The target is a bacterial transcriptional regulator of the PadR family, a group of DNA-binding proteins built on a winged helix fold.

Target sequence: MFMPYMKSHRATLDRELKKGSAELLVLSLLEGRPRHGYEISQMIELRSEGAVRFNVASFYPLLYRLEKRGWIVGRWVEKAGQRRRRYYRLTAQGKQTLKEQQSTWLQFVAAMQRITGLRHA

The binder starts as this helical minibinder of 94 residues: GLDALAQELIDEIEDSRSPAAPAIGDRMTRRLSLYVTALARFARRLLGNDDPAVSYDAIIDAAAGNPRFRRFKRRQDRRAERYLRGLQRELRAA

The site on the target takes in the helical residues K19, G20, V56, A57, S58, Y60, P61, L62, Y64 and R65, the strand residues W76, R85, R86 and Y88, and the loop residues N55, R83 and R84. All structures and binding outcomes here come from computation, and none from experiment.

Each variant makes one substitution in the incumbent, the best design so far. The first incumbent is the starting design, which cannot be placed on the target with confidence.

## Variant 1: A21E

A21E, in binder helix 2, gives a predicted loss. A small methyl side chain becomes a longer, negatively charged one. Neither version has a dependable binding mode, so contacts cannot explain the result.

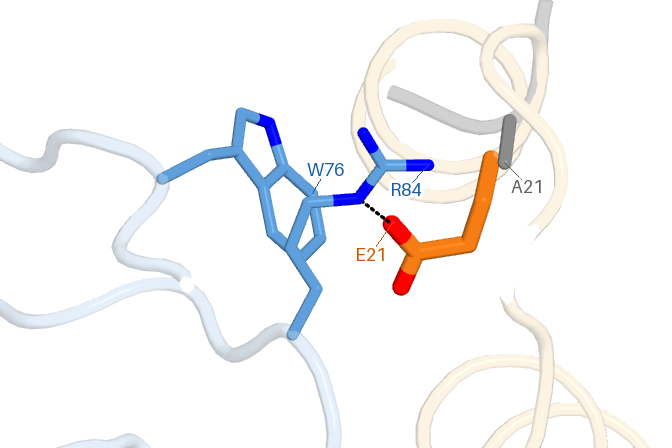
A21E is shown with target W76 and R84, with the old side chain in gray, the new one in orange and target residues in blue. Each close-up shows one of several predicted models, with close polar atoms joined by dashes; only those that persist from model to model count as bonds in the text.

## Variant 2: D3L

D3L, near the start of binder helix 1, is also a predicted loss. Leucine removes a charge and the side chain's ability to accept hydrogen bonds. The binder's placement is uncertain before and after, so the loss cannot be tied to a particular interaction.

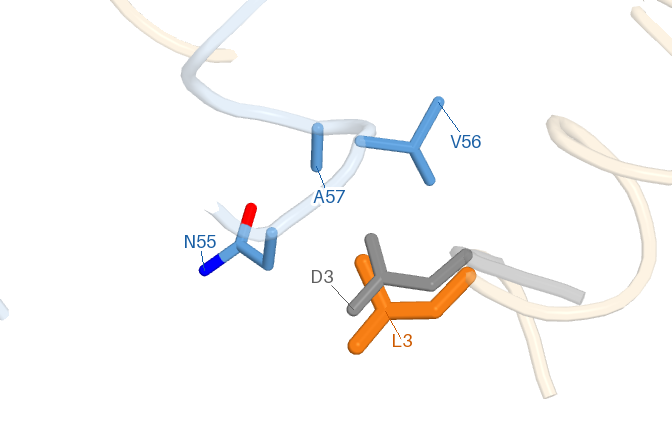
D3L is shown with target N55, V56 and A57.

## Variant 3: D3Y

A predicted loss follows from D3Y as well, and the complex remains poorly defined. Since an aliphatic and an aromatic replacement both fare worse, the small acidic side chain may be useful in itself, perhaps because aspartate suits the first turn of a helix.

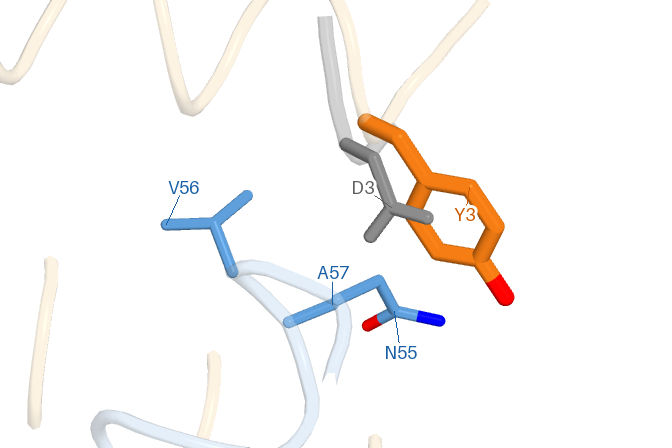
Target N55, V56 and A57 are drawn with D3Y.

## Variant 4: I10E

In binder helix 1, I10E brings a predicted loss. Glutamate is much costlier to bury than isoleucine, which could matter within the binder or at an interface. With no reliable pose for either design, the cause stays open.

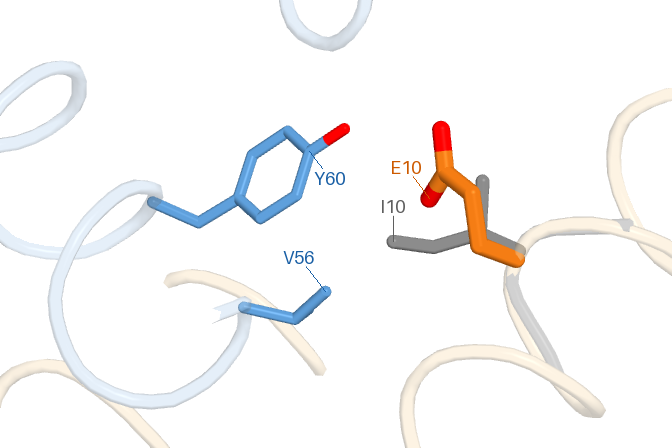
I10E appears with target V56 and Y60.

## Variant 5: D61E

D61E, in binder helix 3, leaves the prediction about the same. The side chain keeps its charge and grows by one methylene. The aspartate has no trustworthy contacts to compare, and the glutamate only grazes target F2. The starting design remains the incumbent.

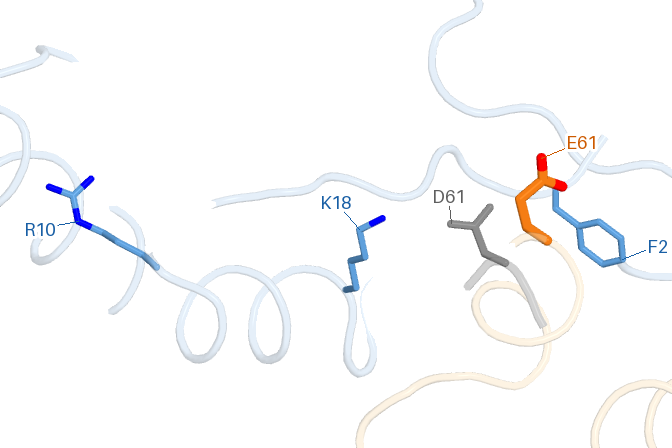
D61E is shown with target F2, R10 and K18.

## Variant 6: D57Y

D57Y, also in helix 3, produces a predicted gain. Where the incumbent has no settled placement, the variant sets Y57 against target S58 and hydrogen bonds it to the backbone of target S58 and L62. Tyrosine offers a ring for packing and a hydroxyl at long reach, a combination that plausibly anchors the binder on this target helix. D57Y is carried forward.

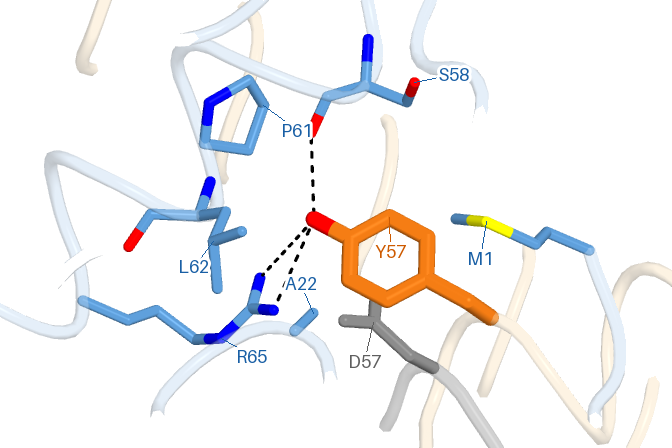
D57Y is shown with target residues including S58, P61, L62 and R65.

## Variant 7: A53K

A53K, in a binder loop, makes no appreciable difference to the prediction. The alanine just brushes target K19, and the lysine finds no lasting partner. Little is given up or added at the interface, and the substitution is not kept.

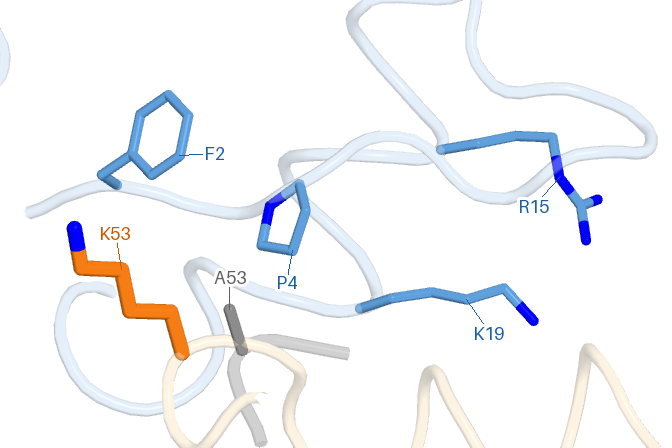
A53K appears with target F2, P4, R15 and K19.

## Variant 8: E14Y

With E14Y in binder helix 1, predicted binding is about level. E14 packs against target R83 and R84 and forms salt bridges with R83 and R85. The tyrosine instead hydrogen bonds to target Y60 and lies against W76, R83 and R85, while binder D11 loses a backbone hydrogen bond to R83. Both versions keep the main-chain hydrogen bond with target R84. The new contacts seem to offset the lost ones, and the incumbent retains E14.

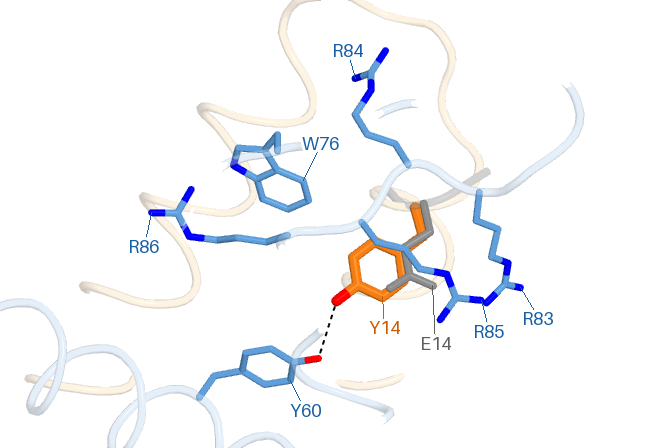
E14Y is shown with target Y60, W76 and R83 through R86.

## Variant 9: L2S

L2S, at the tip of binder helix 1, comes out as neither a predicted gain nor a loss. Leucine rests on target A57, whereas serine makes no consistent contact. That patch of packing apparently contributes little, and the incumbent is unchanged.

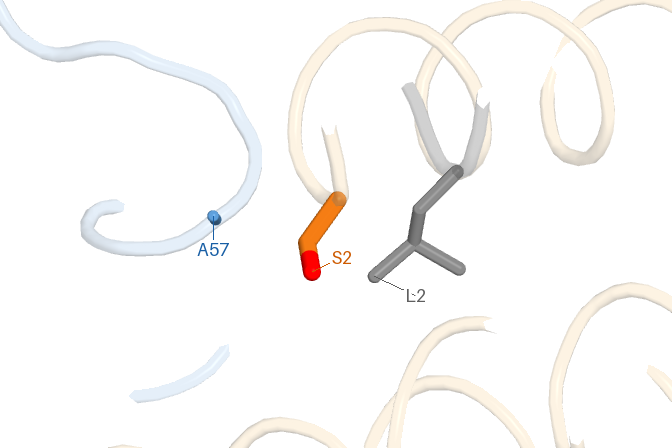
L2S is drawn with target A57.

## Variant 10: P22D

P22D, early in binder helix 2, results in a predicted loss. The proline packs against target W76 and R84, and its backbone hydrogen bonds to W76. With aspartate, the binder no longer docks convincingly. A nonpolar ring probably suits the tryptophan surface better than a carboxylate does, even with an arginine nearby, and P22 stays.

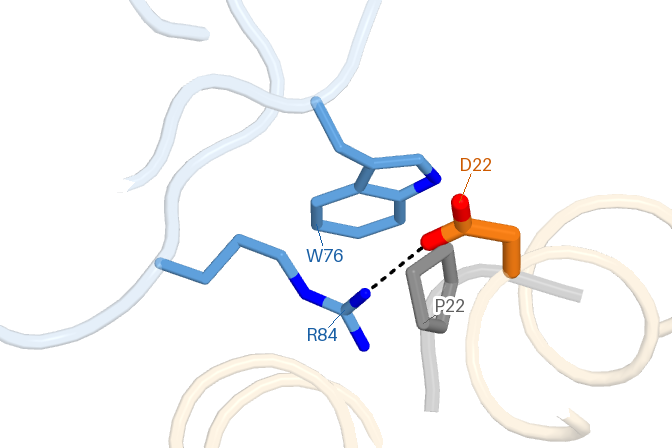
P22D is shown with target W76 and R84.

## Variant 11: S33N

Further along helix 2, S33N yields a predicted gain. Serine contacts target P61 and Y64, while asparagine packs against Y64 alone. Elsewhere, binder D61 acquires a salt bridge with target K18. The local contacts do not explain the gain, though the distant bridge suggests a shift in how the binder sits. S33N joins D57Y in the incumbent.

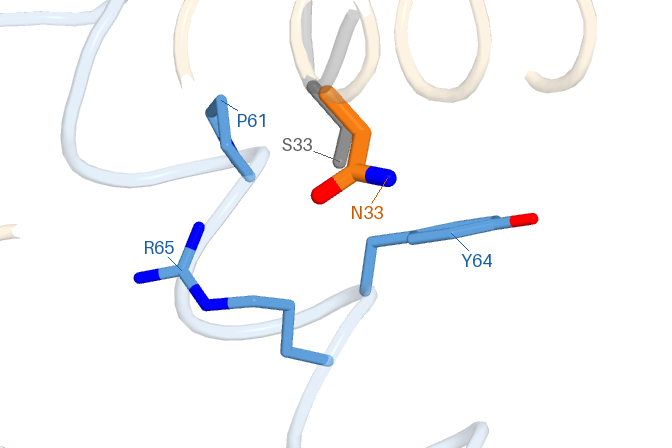
S33N appears with target P61, Y64 and R65.

## Variant 12: A21Q

A21Q causes a large predicted loss. The helix 2 alanine sits against target R84, and glutamine leaves the binder without a reliable placement. Glutamate also fared worse here, in the starting design. As one replacement is charged and the other neutral, their added length is the likelier common problem. Alanine is retained.

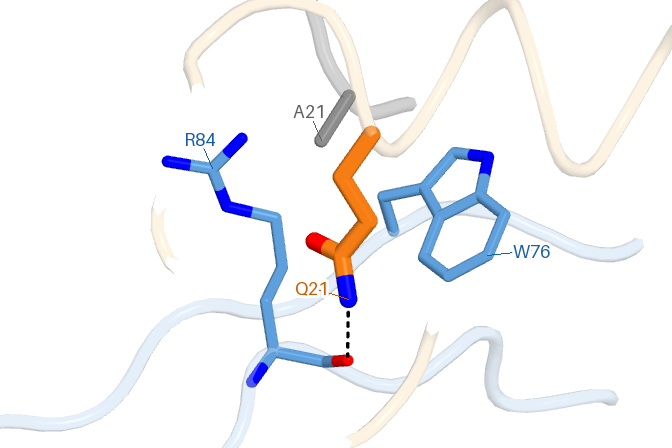
A21Q is drawn with target W76 and R84.

## Variant 13: A53D

The loop substitution A53D is essentially neutral in the prediction. In place of alanine's glancing contact with target K19, aspartate packs against target R15 and forms a salt bridge with it. However, the bridge between binder D61 and target K18 disappears. One charge pair may simply replace the other, and the variant is not adopted.

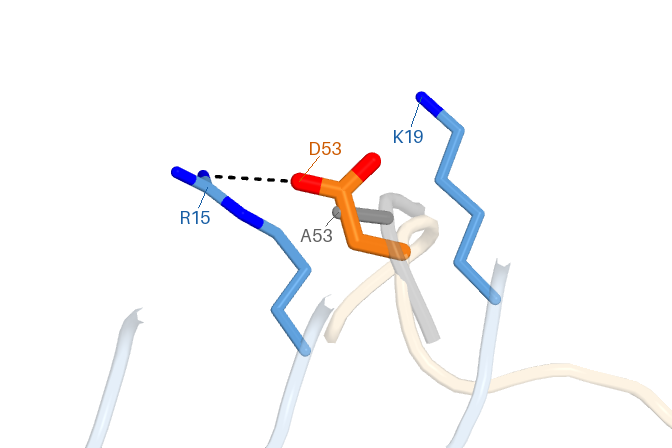
A53D is shown with target R15 and K19.

## Variant 14: D15P

At the end of binder helix 1, D15P leads to a large predicted loss. D15 forms a salt bridge with target R83, and the proline variant has no well-defined pose. Proline removes both the charge and the backbone amide hydrogen, and it restricts the chain's geometry. Either the missing bridge or a distorted helix end could be responsible. The incumbent keeps D15.

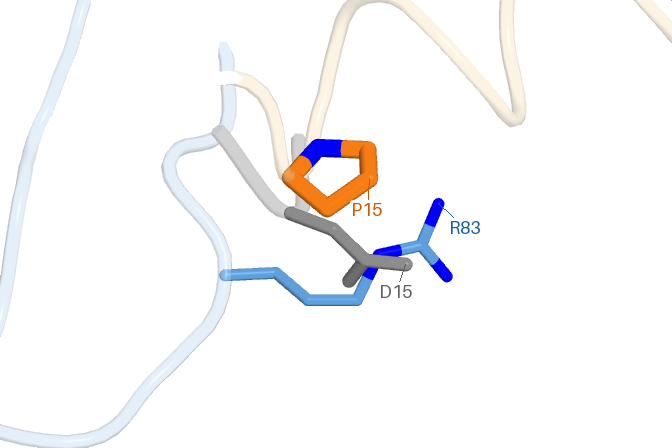
D15P appears with target R83.

## Variant 15: D26Y

A large predicted loss comes with D26Y, in binder helix 2. The aspartate hydrogen bonds to target W76 and pairs with the charge of R86, while the tyrosine variant cannot be positioned with confidence. The cause could be those lost interactions, a bulky ring that does not fit here, or both. The substitution is dropped.

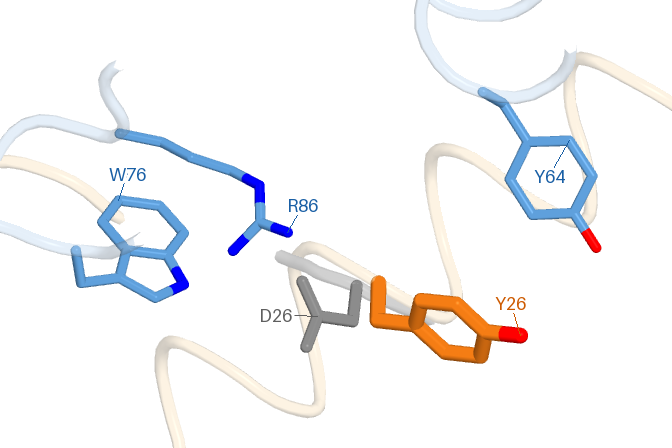
D26Y is shown with target Y64, W76 and R86.

## Variant 16: P22D with N33 present

P22D, now made in the incumbent that carries S33N, gives a large predicted loss. Proline again lies against target W76 and R84 with a backbone hydrogen bond to W76, and aspartate again leaves the docking uncertain. A loss in both backgrounds strengthens the inference that proline's packing, or the shape it gives the start of helix 2, matters.

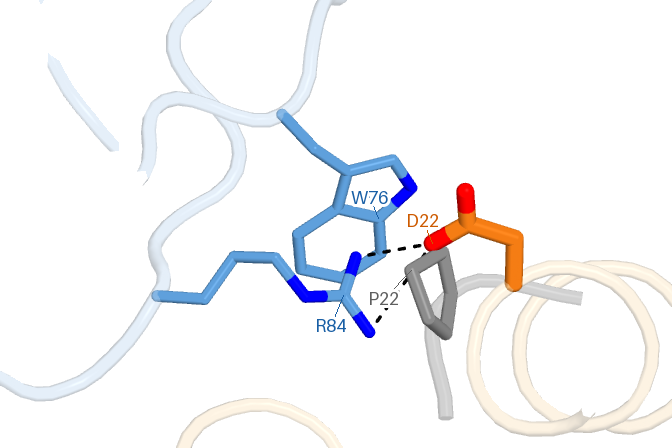
Target W76 and R84 are drawn with P22D.

## Variant 17: G25W

G25W, in binder helix 2, delivers a large predicted gain. Glycine scarcely reaches target W76, whereas tryptophan packs against Y60, W76 and R86. The indole probably fills space left empty among these aromatic and arginine side chains, and replacing glycine may also steady the helix.

Other contacts shift too. Binder N33 gains packing with target R65, binder T29 leaves target Y60, and binder D26 loses its hydrogen bond to W76 and its salt bridge with R86. Those D26 interactions therefore look dispensable, at least with W25 present. G25W is kept.

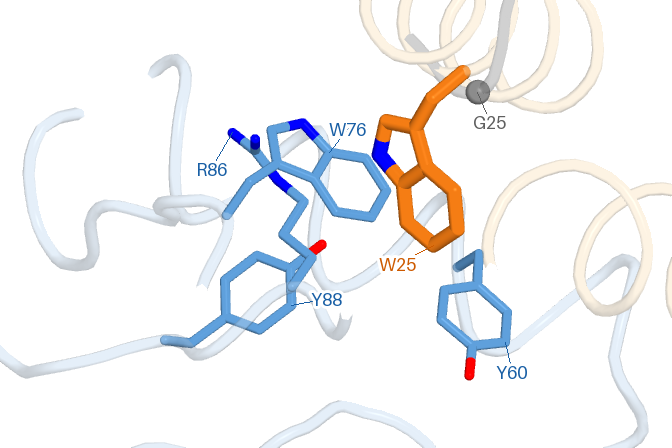
G25W is shown with target Y60, W76, R86 and Y88.

## The resulting design

The best design overall combines G25W, S33N and D57Y. It shows a large predicted gain over the start, and its interface is modelled with confidence.

Final sequence: GLDALAQELIDEIEDSRSPAAPAIWDRMTRRLNLYVTALARFARRLLGNDDPAVSYYAIIDAAAGNPRFRRFKRRQDRRAERYLRGLQRELRAA

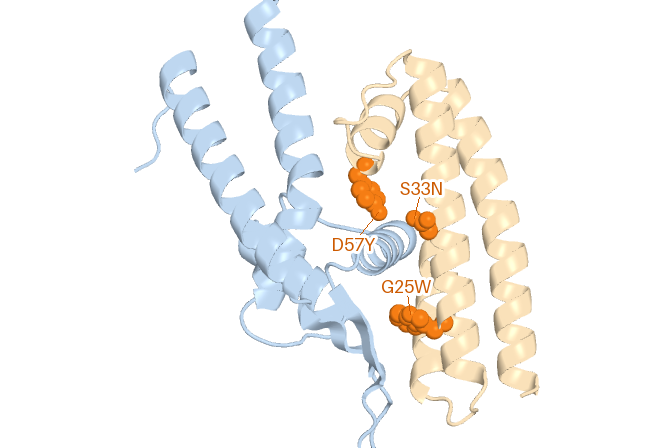
The whole final complex has the target in pale blue and the binder in pale orange, with side chains that differ from the start as orange spheres.

## What this target wants from a binder

The predictions favor two aromatic anchors on the binder. Tryptophan at position 25, the largest predicted gain, meets target Y60, W76 and R86. Tyrosine at 57 both packs against and hydrogen bonds to target S58, L62 and R65. Asparagine is favored over serine at 33, where in the final model it contacts target Y64 and hydrogen bonds to R65. Binder I10, T29, R30, L32 and V36 add packing over target A57, Y60, P61 and Y64, though of these only I10 is tested.

Around target R83 and R84, the predictions favor keeping acidic side chains and a close backbone fit. Binder D11, E14 and D15 form salt bridges with R83, and the backbones of E14, S16 and S18 hydrogen bond to R84. Tyrosine does about as well as glutamate at 14. Nearby, the binder does best with a small alanine at 21 against target R84 and proline at 22 against W76 and R84. Binder positions 2, 53 and 61 are indifferent to the substitutions tried.

The predictions argue against longer polar side chains at binder position 21, aspartate at 22 and proline at 15. Glutamate at 10 and leucine or tyrosine at 3 are also disfavored, although that evidence comes from designs with uncertain poses. An acid is no sure gain on this arginine-rich site, and aromatic bulk needs exact placement: tryptophan at 25 is a large predicted gain, while tyrosine at neighboring 26 is a large predicted loss.